# Changing a minibinder against a DUF3617 family protein

The target is a DUF3617 family protein from Sphingomonadales.

Target sequence: METVKTMRVKQTLAALAIGASCMLAAPALGQKPPLAMLDELEHGDWELRERGVPGPARSICLDNGRKLIQLRHPGLACSSVIVDDKANDVTVQYTCKGQGYGRTHVRRETNALIQIESQGIVDGLPFSYVAEGRRAGACRG

Starting binder sequence: SKEERFKLLKNALYILFDDPEVSFEELVLQLAKVIKNGYLDEAEEIVEEYAKKNPDKKKDVKKAFREAKNA

Co-folded model of the target and the binder:
Amino acid sequence: METVKTMRVKQTLAALAIGASCMLAAPALGQKPPLAMLDELEHGDWELRERGVPGPARSICLDNGRKLIQLRHPGLACSSVIVDDKANDVTVQYTCKGQGYGRTHVRRETNALIQIESQGIVDGLPFSYVAEGRRAGACRG
Amino acid sequence: SKEERFKLLKNALYILFDDPEVSFEELVLQLAKVIKNGYLDEAEEIVEEYAKKNPDKKKDVKKAFREAKNA
């Protein structure tokens, strides 16, 4: 069957074309995704120490730095708008339809040390959250 | 204090009013919750101040506040 022999040659050429396409699909080096600074923060257990609140720091397992955006509205599916996206400073406004909203600024001092300022509405009440976050170690569990 | 609560509410409502991606419906919903928590007088004062400073947004913000009062 002449068709089968021709198909083997075409499959070889297709494999080479697929390989060439893979080489052309290089990641966008030199382009950073939105909020890249948050993605660069060290993973682990972070202690968040709220300004003016006595007692022990609160712990959060940070496996995704974007969790810092809506700390006062945890677990809600919210929409967001990037207000400012710099190397060491990000500002994001987020809205949890009918459940509140906020504006969060994160300043990176190091990949293990940040300053957080967040303001908005939770449960129909105004809030202001100012905290320092430090990576303290590995997450438990 | 009452003054600290007012400043905190004002900052929060200005964030809402300045957000170009917030729909009119969402503006009404968020304002209605604030009013239900007993901030009617404070919200009215803040809306009037914002509208005076932002004439281009006055119509929408004041309309949303009226609807939120009646929600």

Every structure and binding outcome here is a computed prediction, with no experimental measurement behind it.

## E26Y + Q30L

Both changes fall in helix 2 of the starting binder, our first template. Glu26 rests against the target's Thr95 and Lys97 and hydrogen-bonds to its Gly98 backbone. The binder's Gln30 lies against target Gly100 and Tyr101, bonding to the glycine's backbone.

The E26Y + Q30L change seems to hurt predicted binding badly, so the template stays. The variant cannot be placed on the target with confidence. Leucine's side chain cannot hydrogen-bond and tyrosine is much bulkier than glutamate, so either could be responsible.

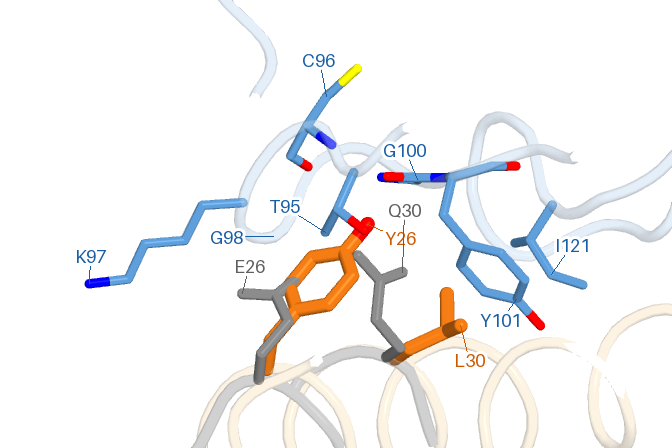
E26Y + Q30L laid onto the earlier pose near target Thr95, Lys97, Gly98, Gly100 and Tyr101, with old side chains gray, new ones orange and target residues blue. In every panel, a dashed line is a polar contact in that particular model; the text follows the consensus of the predictions, so the two can differ.

## L27K

Leu27, in the binder's helix 2, has no stable contact with the target. It becomes lysine, and the predicted outcome for binding is an improvement. This variant becomes the template.

Lys27 makes no lasting contact either, so the contacts do not explain the gain. A charged side chain may simply suit this part of the helix better than a greasy one.

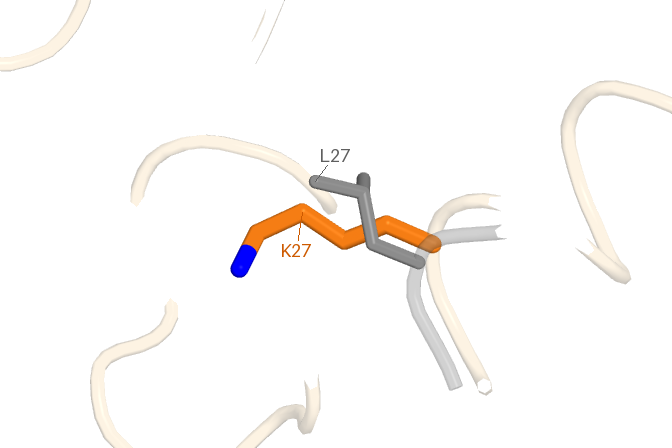
L27K, with no target residue close enough to draw.

## L9M

In helix 1, the binder's Leu9 sits against target Pro126. Following L9M, the target is expected to be bound less well than by the template, so leucine stays.

Met9 reaches further, touching target Ile121 and Leu125 as well as Pro126, but a hydrogen bond from binder Asn11 to target Gln119 disappears. That loss, or the cost of ordering a flexible methionine, may outweigh the wider contact.

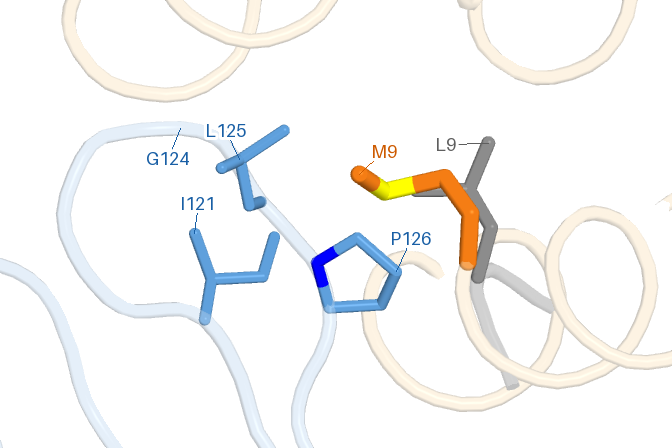
L9M beside target Ile121, Gly124, Leu125 and Pro126.

## E26R + Y39F

This variant reverses the charge of binder Glu26, which meets target Thr95, Lys97 and Gly98, and removes the hydroxyl from Tyr39 in helix 3, which leans on target Leu125. The pair seems to hurt modelled binding and is dropped.

The binder shifts position. Its Arg26 bonds to the backbone of target Lys97 and touches Gly98, while its Phe39 meets target Pro126. Helix 1 gains some packing but loses the hydrogen bonds from Asn11 to target Gln119 and from the Ala12 backbone to target Tyr101. The new arrangement may be a poor trade, though neither change is tested alone.

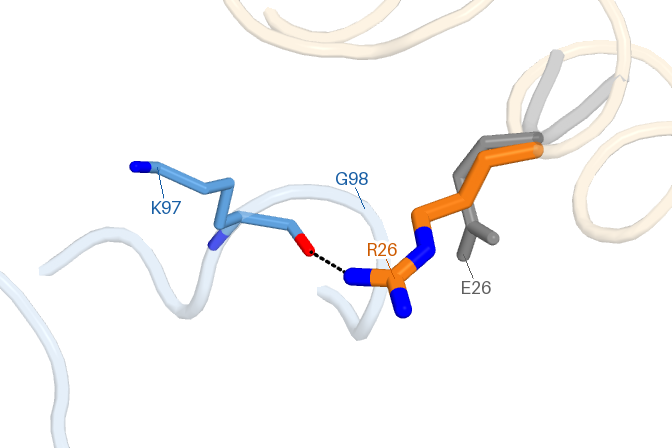
E26R near target Lys97 and Gly98, with the old binder laid onto the new pose.

## K58A

Lys58, in the binder's helix 4, does not consistently touch the target. It is trimmed to alanine, and the computed outcome is essentially no change. The template keeps its lysine.

Ala58 also stays clear of the target, suggesting that this side chain matters little to the interface.

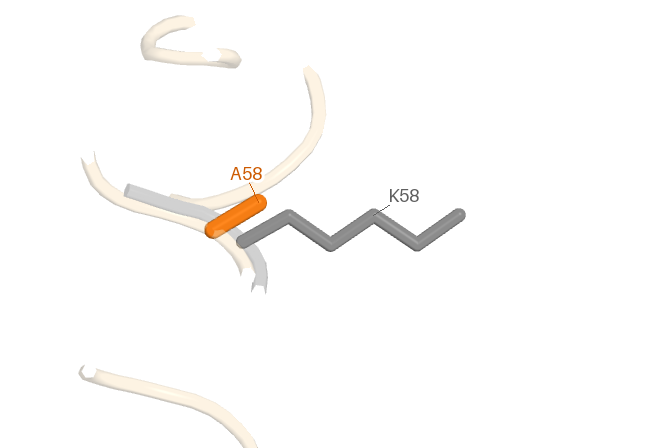
K58A, with no target residue within drawing range.

## R5Y + L8Y

Two tyrosines enter the binder's helix 1, where Arg5 grazes target Pro126 and Leu8 lies against Pro126 and Ser128. Following R5Y + L8Y, the target is predicted to be bound far worse than by the template, which is retained.

Both rings reach target Pro126, and binder Tyr8 keeps the contact with target Ser128, but the bond from binder Asn11 to target Gln119 is lost. Aromatic rings often sit well on proline, yet these two together may be too bulky for the helix to seat properly.

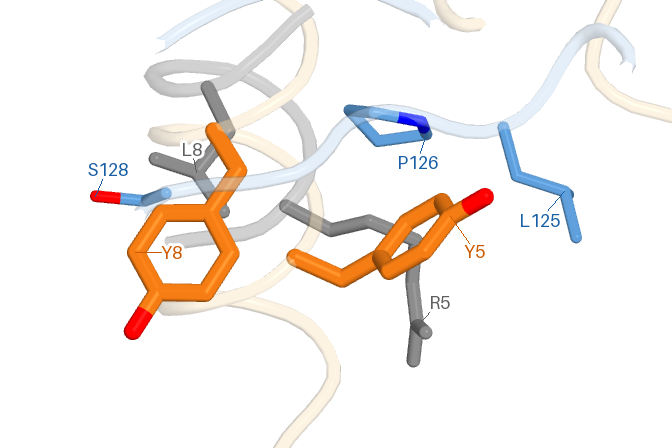
R5Y + L8Y beside target Leu125, Pro126 and Ser128.

## V34H + N37H

Binder Val34 and Asn37, in helix 2, face a target loop. The valine touches its Gly124, while the asparagine hydrogen-bonds to its backbone at Asp123 and Gly124 and rests on neighboring Leu125. Changing both to histidine seems to hurt greatly in the prediction, and neither change is kept.

No reliable binding position emerges. Plausibly, the rings crowd the loop or cannot reproduce asparagine's hydrogen-bond geometry.

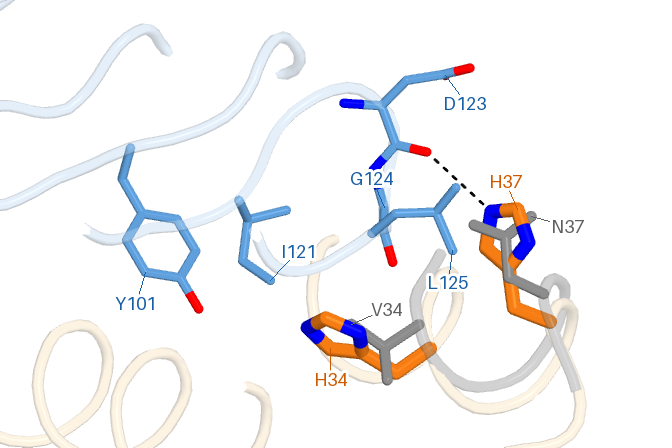
V34H + N37H with target Tyr101, Ile121, Asp123, Gly124 and Leu125.

## D19N + E45K

Asp19, in a binder loop, hydrogen-bonds to target Gln93, while Glu45 in helix 3 has no regular partner on the target. They become asparagine and lysine, and the predicted outcome is better binding. Both changes join L27K in the template.

Asn19 only brushes target Val81, Gln93 and Thr95, and binder Lys45 remains out of contact, so no new interaction accounts for the gain. The pair makes the binder more positive, which could matter, but credit cannot be assigned to either change.

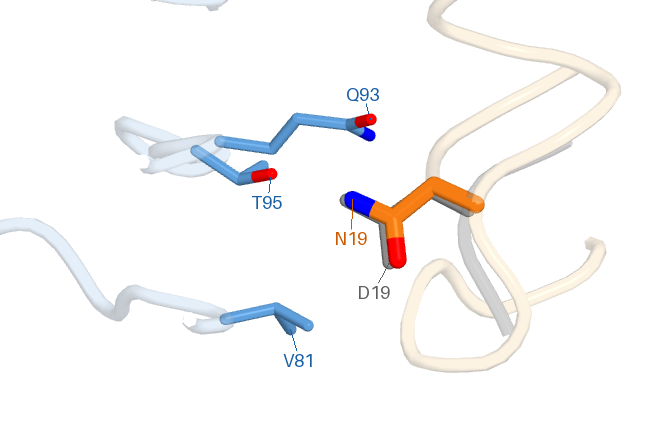
D19N near target Val81, Gln93 and Thr95.

## L29V

The binder's Leu29, in helix 2, has no persistent target contact in this template. Following L29V, the target is expected to be bound about as well as before, and leucine stays.

Val29 just skims target Gly98, probably too lightly to matter.

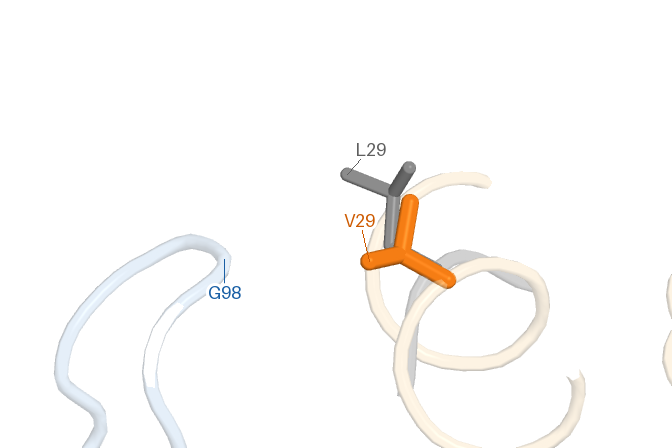
L29V beside target Gly98.

## I15A

Ile15, in the binder's helix 1, nestles against Tyr101, Arg103 and Gln119 on the target's strands. The I15A change seems to hurt predicted binding and is not carried forward.

Ala15 gives up that packing, although its backbone hydrogen-bonds to target Gln93. Other contacts rearrange too, with binder Leu8 trading target Pro126 for Gln119. A methyl group is likely too small to cover the tyrosine ring and the long side chains beside it.

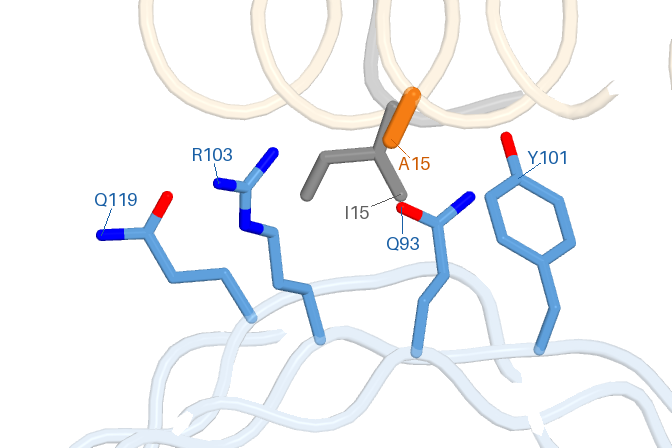
I15A with target Gln93, Tyr101, Arg103 and Gln119.

## I15T + Q30I

Binder Ile15 covers target Tyr101, Arg103 and Gln119, and binder Gln30 lies against target Gly100 and Tyr101. They become threonine and isoleucine, and the computed outcome is a steep decline. The template stands.

Thr15 holds only target Tyr101, while binder Ile30 meets target Gly100 and Ile121. Binder Ala12 loses target Gly120, and a salt bridge forms between binder Lys33 and target Asp123. Thinner packing around the tyrosine may cost more than that bridge returns.

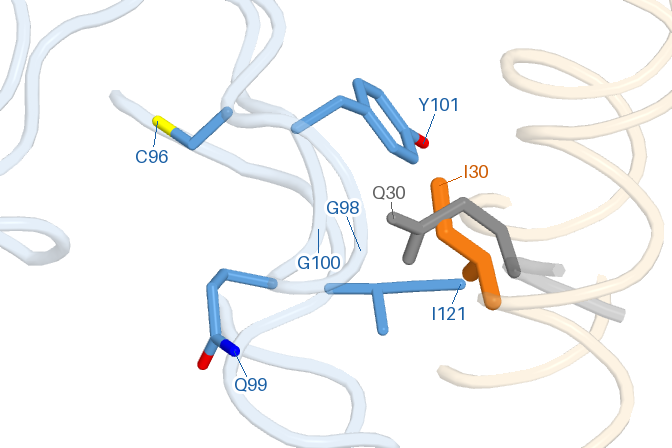
Q30I near target Gly98, Gly100, Tyr101 and Ile121.

## L16E + N37F

Leu16, in the binder's helix 1, touches target Tyr101, and binder Asn37 bonds to the target backbone at Asp123 and Gly124. Following L16E + N37F, the target is predicted to be bound much less well than by the template, so both changes are discarded.

The variant finds no dependable position. One change puts a charge against an aromatic ring and the other removes a hydrogen-bonding amide, and either might destabilize the complex.

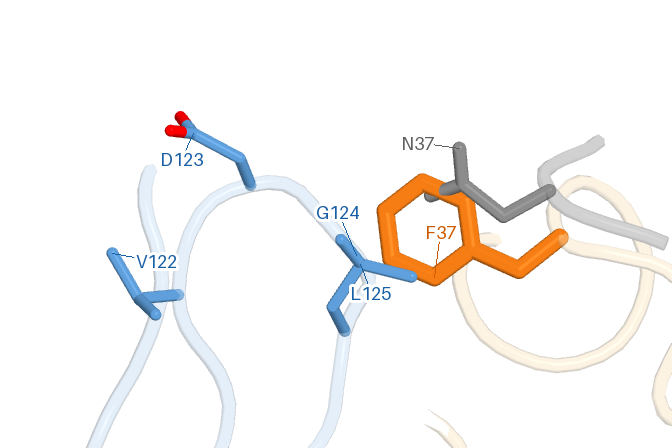
N37F laid onto the earlier pose, near target Val122, Asp123, Gly124 and Leu125.

## I15A + K33E

Binder Ile15, which contacts target Tyr101, Arg103 and Gln119, is shortened again. Meanwhile Lys33 in helix 2, which bonds to the backbone of target Gly98, becomes glutamate. The combination seems to hurt modelled binding, leaving the template as it is.

Ala15 again bonds through its backbone to target Gln93. Binder Glu33, unable to donate a side-chain hydrogen bond, only grazes target Gly98 and Gly124, and binder Asn37 loses its bond to the latter. Since I15A alone also declines, the effect of K33E is unclear.

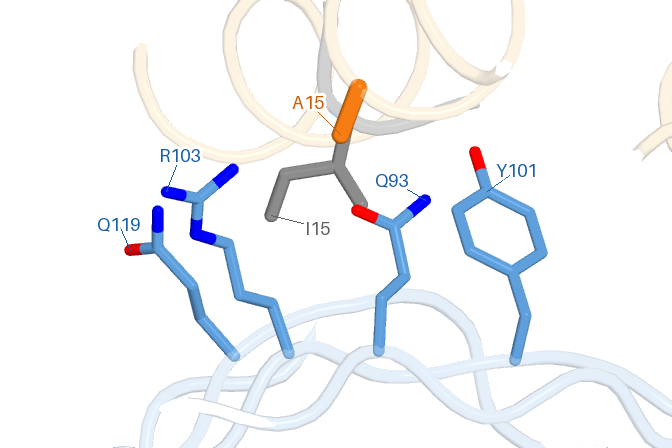
The I15A part of this variant, with target Gln93, Tyr101, Arg103 and Gln119.

## I15T + E26R

The binder's Ile15 sits on the target patch around Tyr101, and its Glu26 meets target Thr95, Lys97 and Gly98. They become threonine and arginine, and the predicted outcome is a large decline. Neither change is adopted.

The modelled complex is too uncertain for its contacts to be read. Each change has already appeared in a weaker variant, and together they may loosen both helices at once.

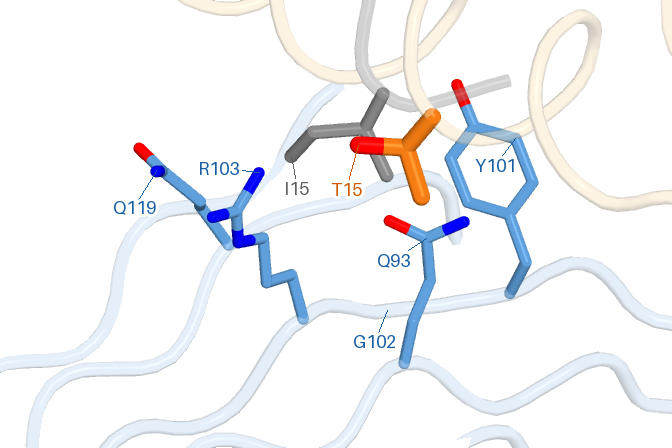
I15T with target Gln93, Tyr101, Arg103 and Gln119.

## L13I + E26L

Leu13, in the binder's helix 1, lightly brushes target Tyr101, while binder Glu26 lies along target Thr95 and Lys97 and bonds to Gly98. Following L13I + E26L, binding is expected to be far worse than with the template, which carries on.

Ile13 keeps the same faint contact. Leu26 retains only target Lys97, whose backbone gains a bond from binder Gln30. Losing glutamate's polar contact is a plausible cause, though isoleucine also favors helices less than leucine does.

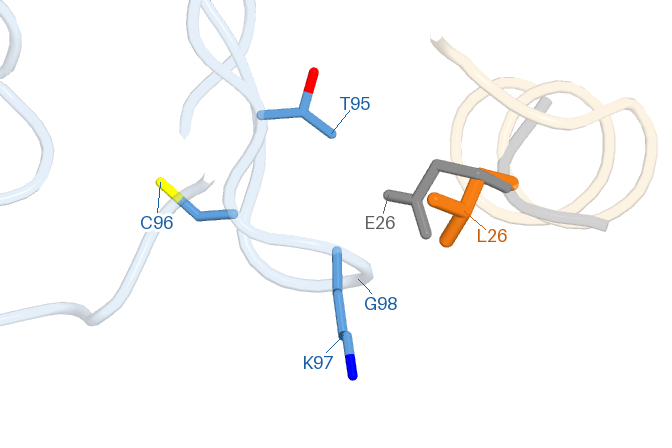
E26L beside target Thr95, Cys96, Lys97 and Gly98.

## F24L + F65L

Neither Phe24 in the binder's helix 2 nor Phe65 in helix 4 makes sustained contact with the target. Changing both to leucine seems to help predicted binding, and this variant becomes the template.

The leucines stay off the interface, but binder Leu29 now rests on target Lys97 and Gly98, and binder Gln30 also reaches that glycine. Repacking within the binder may let helix 2 settle closer to the target, through either change or both.

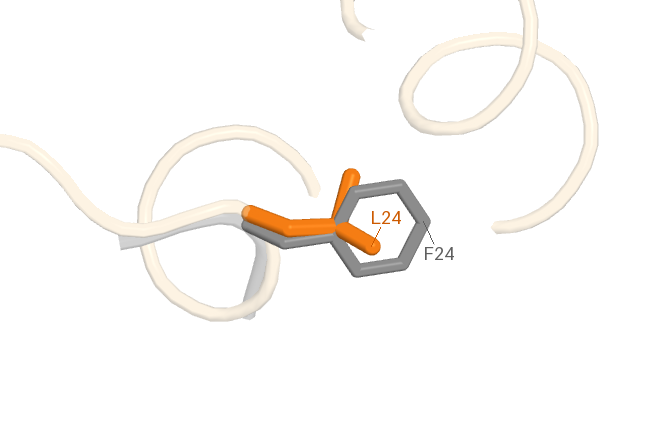
F24L, with no target residue near enough to show.

## L9Q + E26D

Binder Leu9 touches target Pro126, and binder Glu26 spans target Thr95, Lys97 and Gly98. They become glutamine and aspartate, and the computed outcome for binding is a sharp decline. The template is unchanged.

Gln9 still meets the proline, but Asp26 scarcely reaches target Lys97. Binder Leu29 and Gln30 lose target Gly98, and the glutamine's bond to the target Gly100 backbone goes too. Aspartate keeps the charge, so reach may matter at position 26, although L9Q could share the blame.

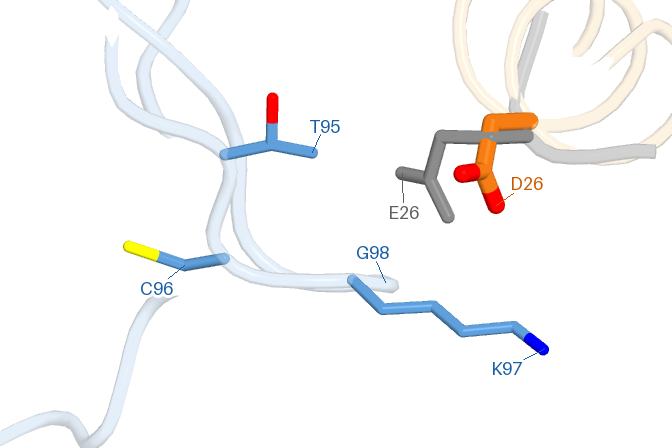
E26D beside target Thr95, Cys96, Lys97 and Gly98.

## L8K + K10E

In the binder's helix 1, Leu8 rests on target Pro126 and Lys10 has no settled target contact. Following L8K + K10E, the target is predicted to be bound about as well as by the template, which is kept.

Lys8 touches target Pro126 and Ser128, perhaps using its hydrocarbon stem as leucine would, while binder Glu10 stays clear. Binder Ile15 gains target Gln93, but helix 2 loses some contacts with target Lys97, Gly98 and Gly100. These shifts may roughly cancel.

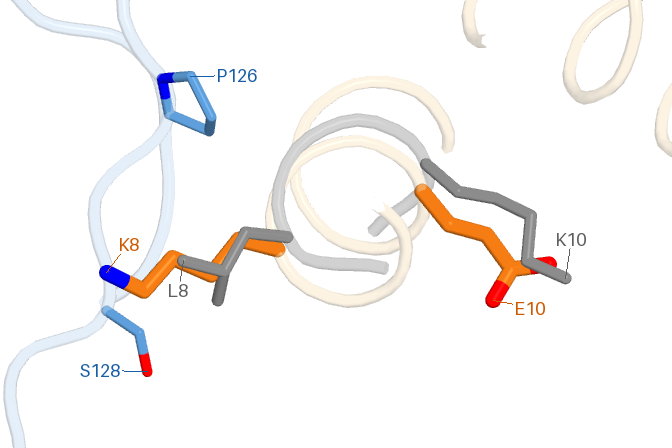
L8K + K10E with target Pro126 and Ser128.

## L27K + D19N + E45K + F24L + F65L

The best design carries these five changes. It is predicted to bind far better than the starting binder, with a confidently modelled interface.

Final binder sequence: SKEERFKLLKNALYILFDNPEVSLEEKVLQLAKVIKNGYLDEAEKIVEEYAKKNPDKKKDVKKALREAKNA

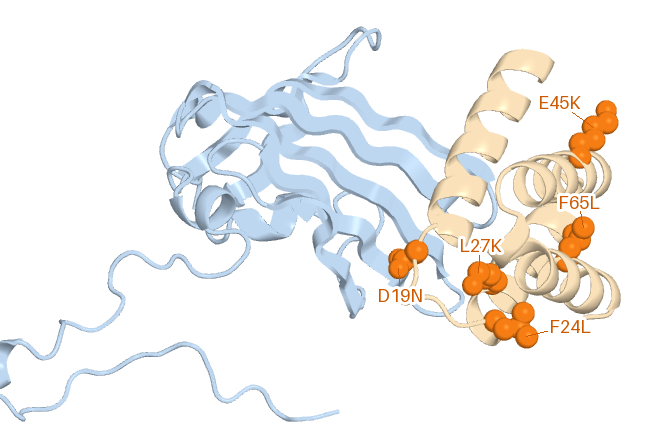
The whole final complex, with the target pale blue, the binder pale orange and side chains that differ from the start as orange spheres.

## What this target wants from a binder

On helix 1, the predictions favor aliphatic side chains: Ile15 against target Tyr101, Arg103 and Gln119, Leu16 on the same tyrosine, and Leu9 on target Pro126. The binder's small Ala12 fits against target Gly120 and Ile121 and bonds through its backbone to Tyr101.

On helix 2, they favor polar side chains that reach the target's backbone: Glu26 and Lys33 to target Gly98, Gln30 to target Gly100, and Asn37 to target Asp123 and Gly124. The binder's Leu29, Val34 and Tyr39 add packing around them.

The predictions argue against alanine at binder position 15, methionine at 9, and paired rings at 5 and 8 or at 34 and 37. Every variant replacing Leu16, Glu26, Gln30 or Asn37 also fares worse, though always with a second change present. What they favor is preserving these central contacts while adjusting charge and packing at the edge of the interface or away from it.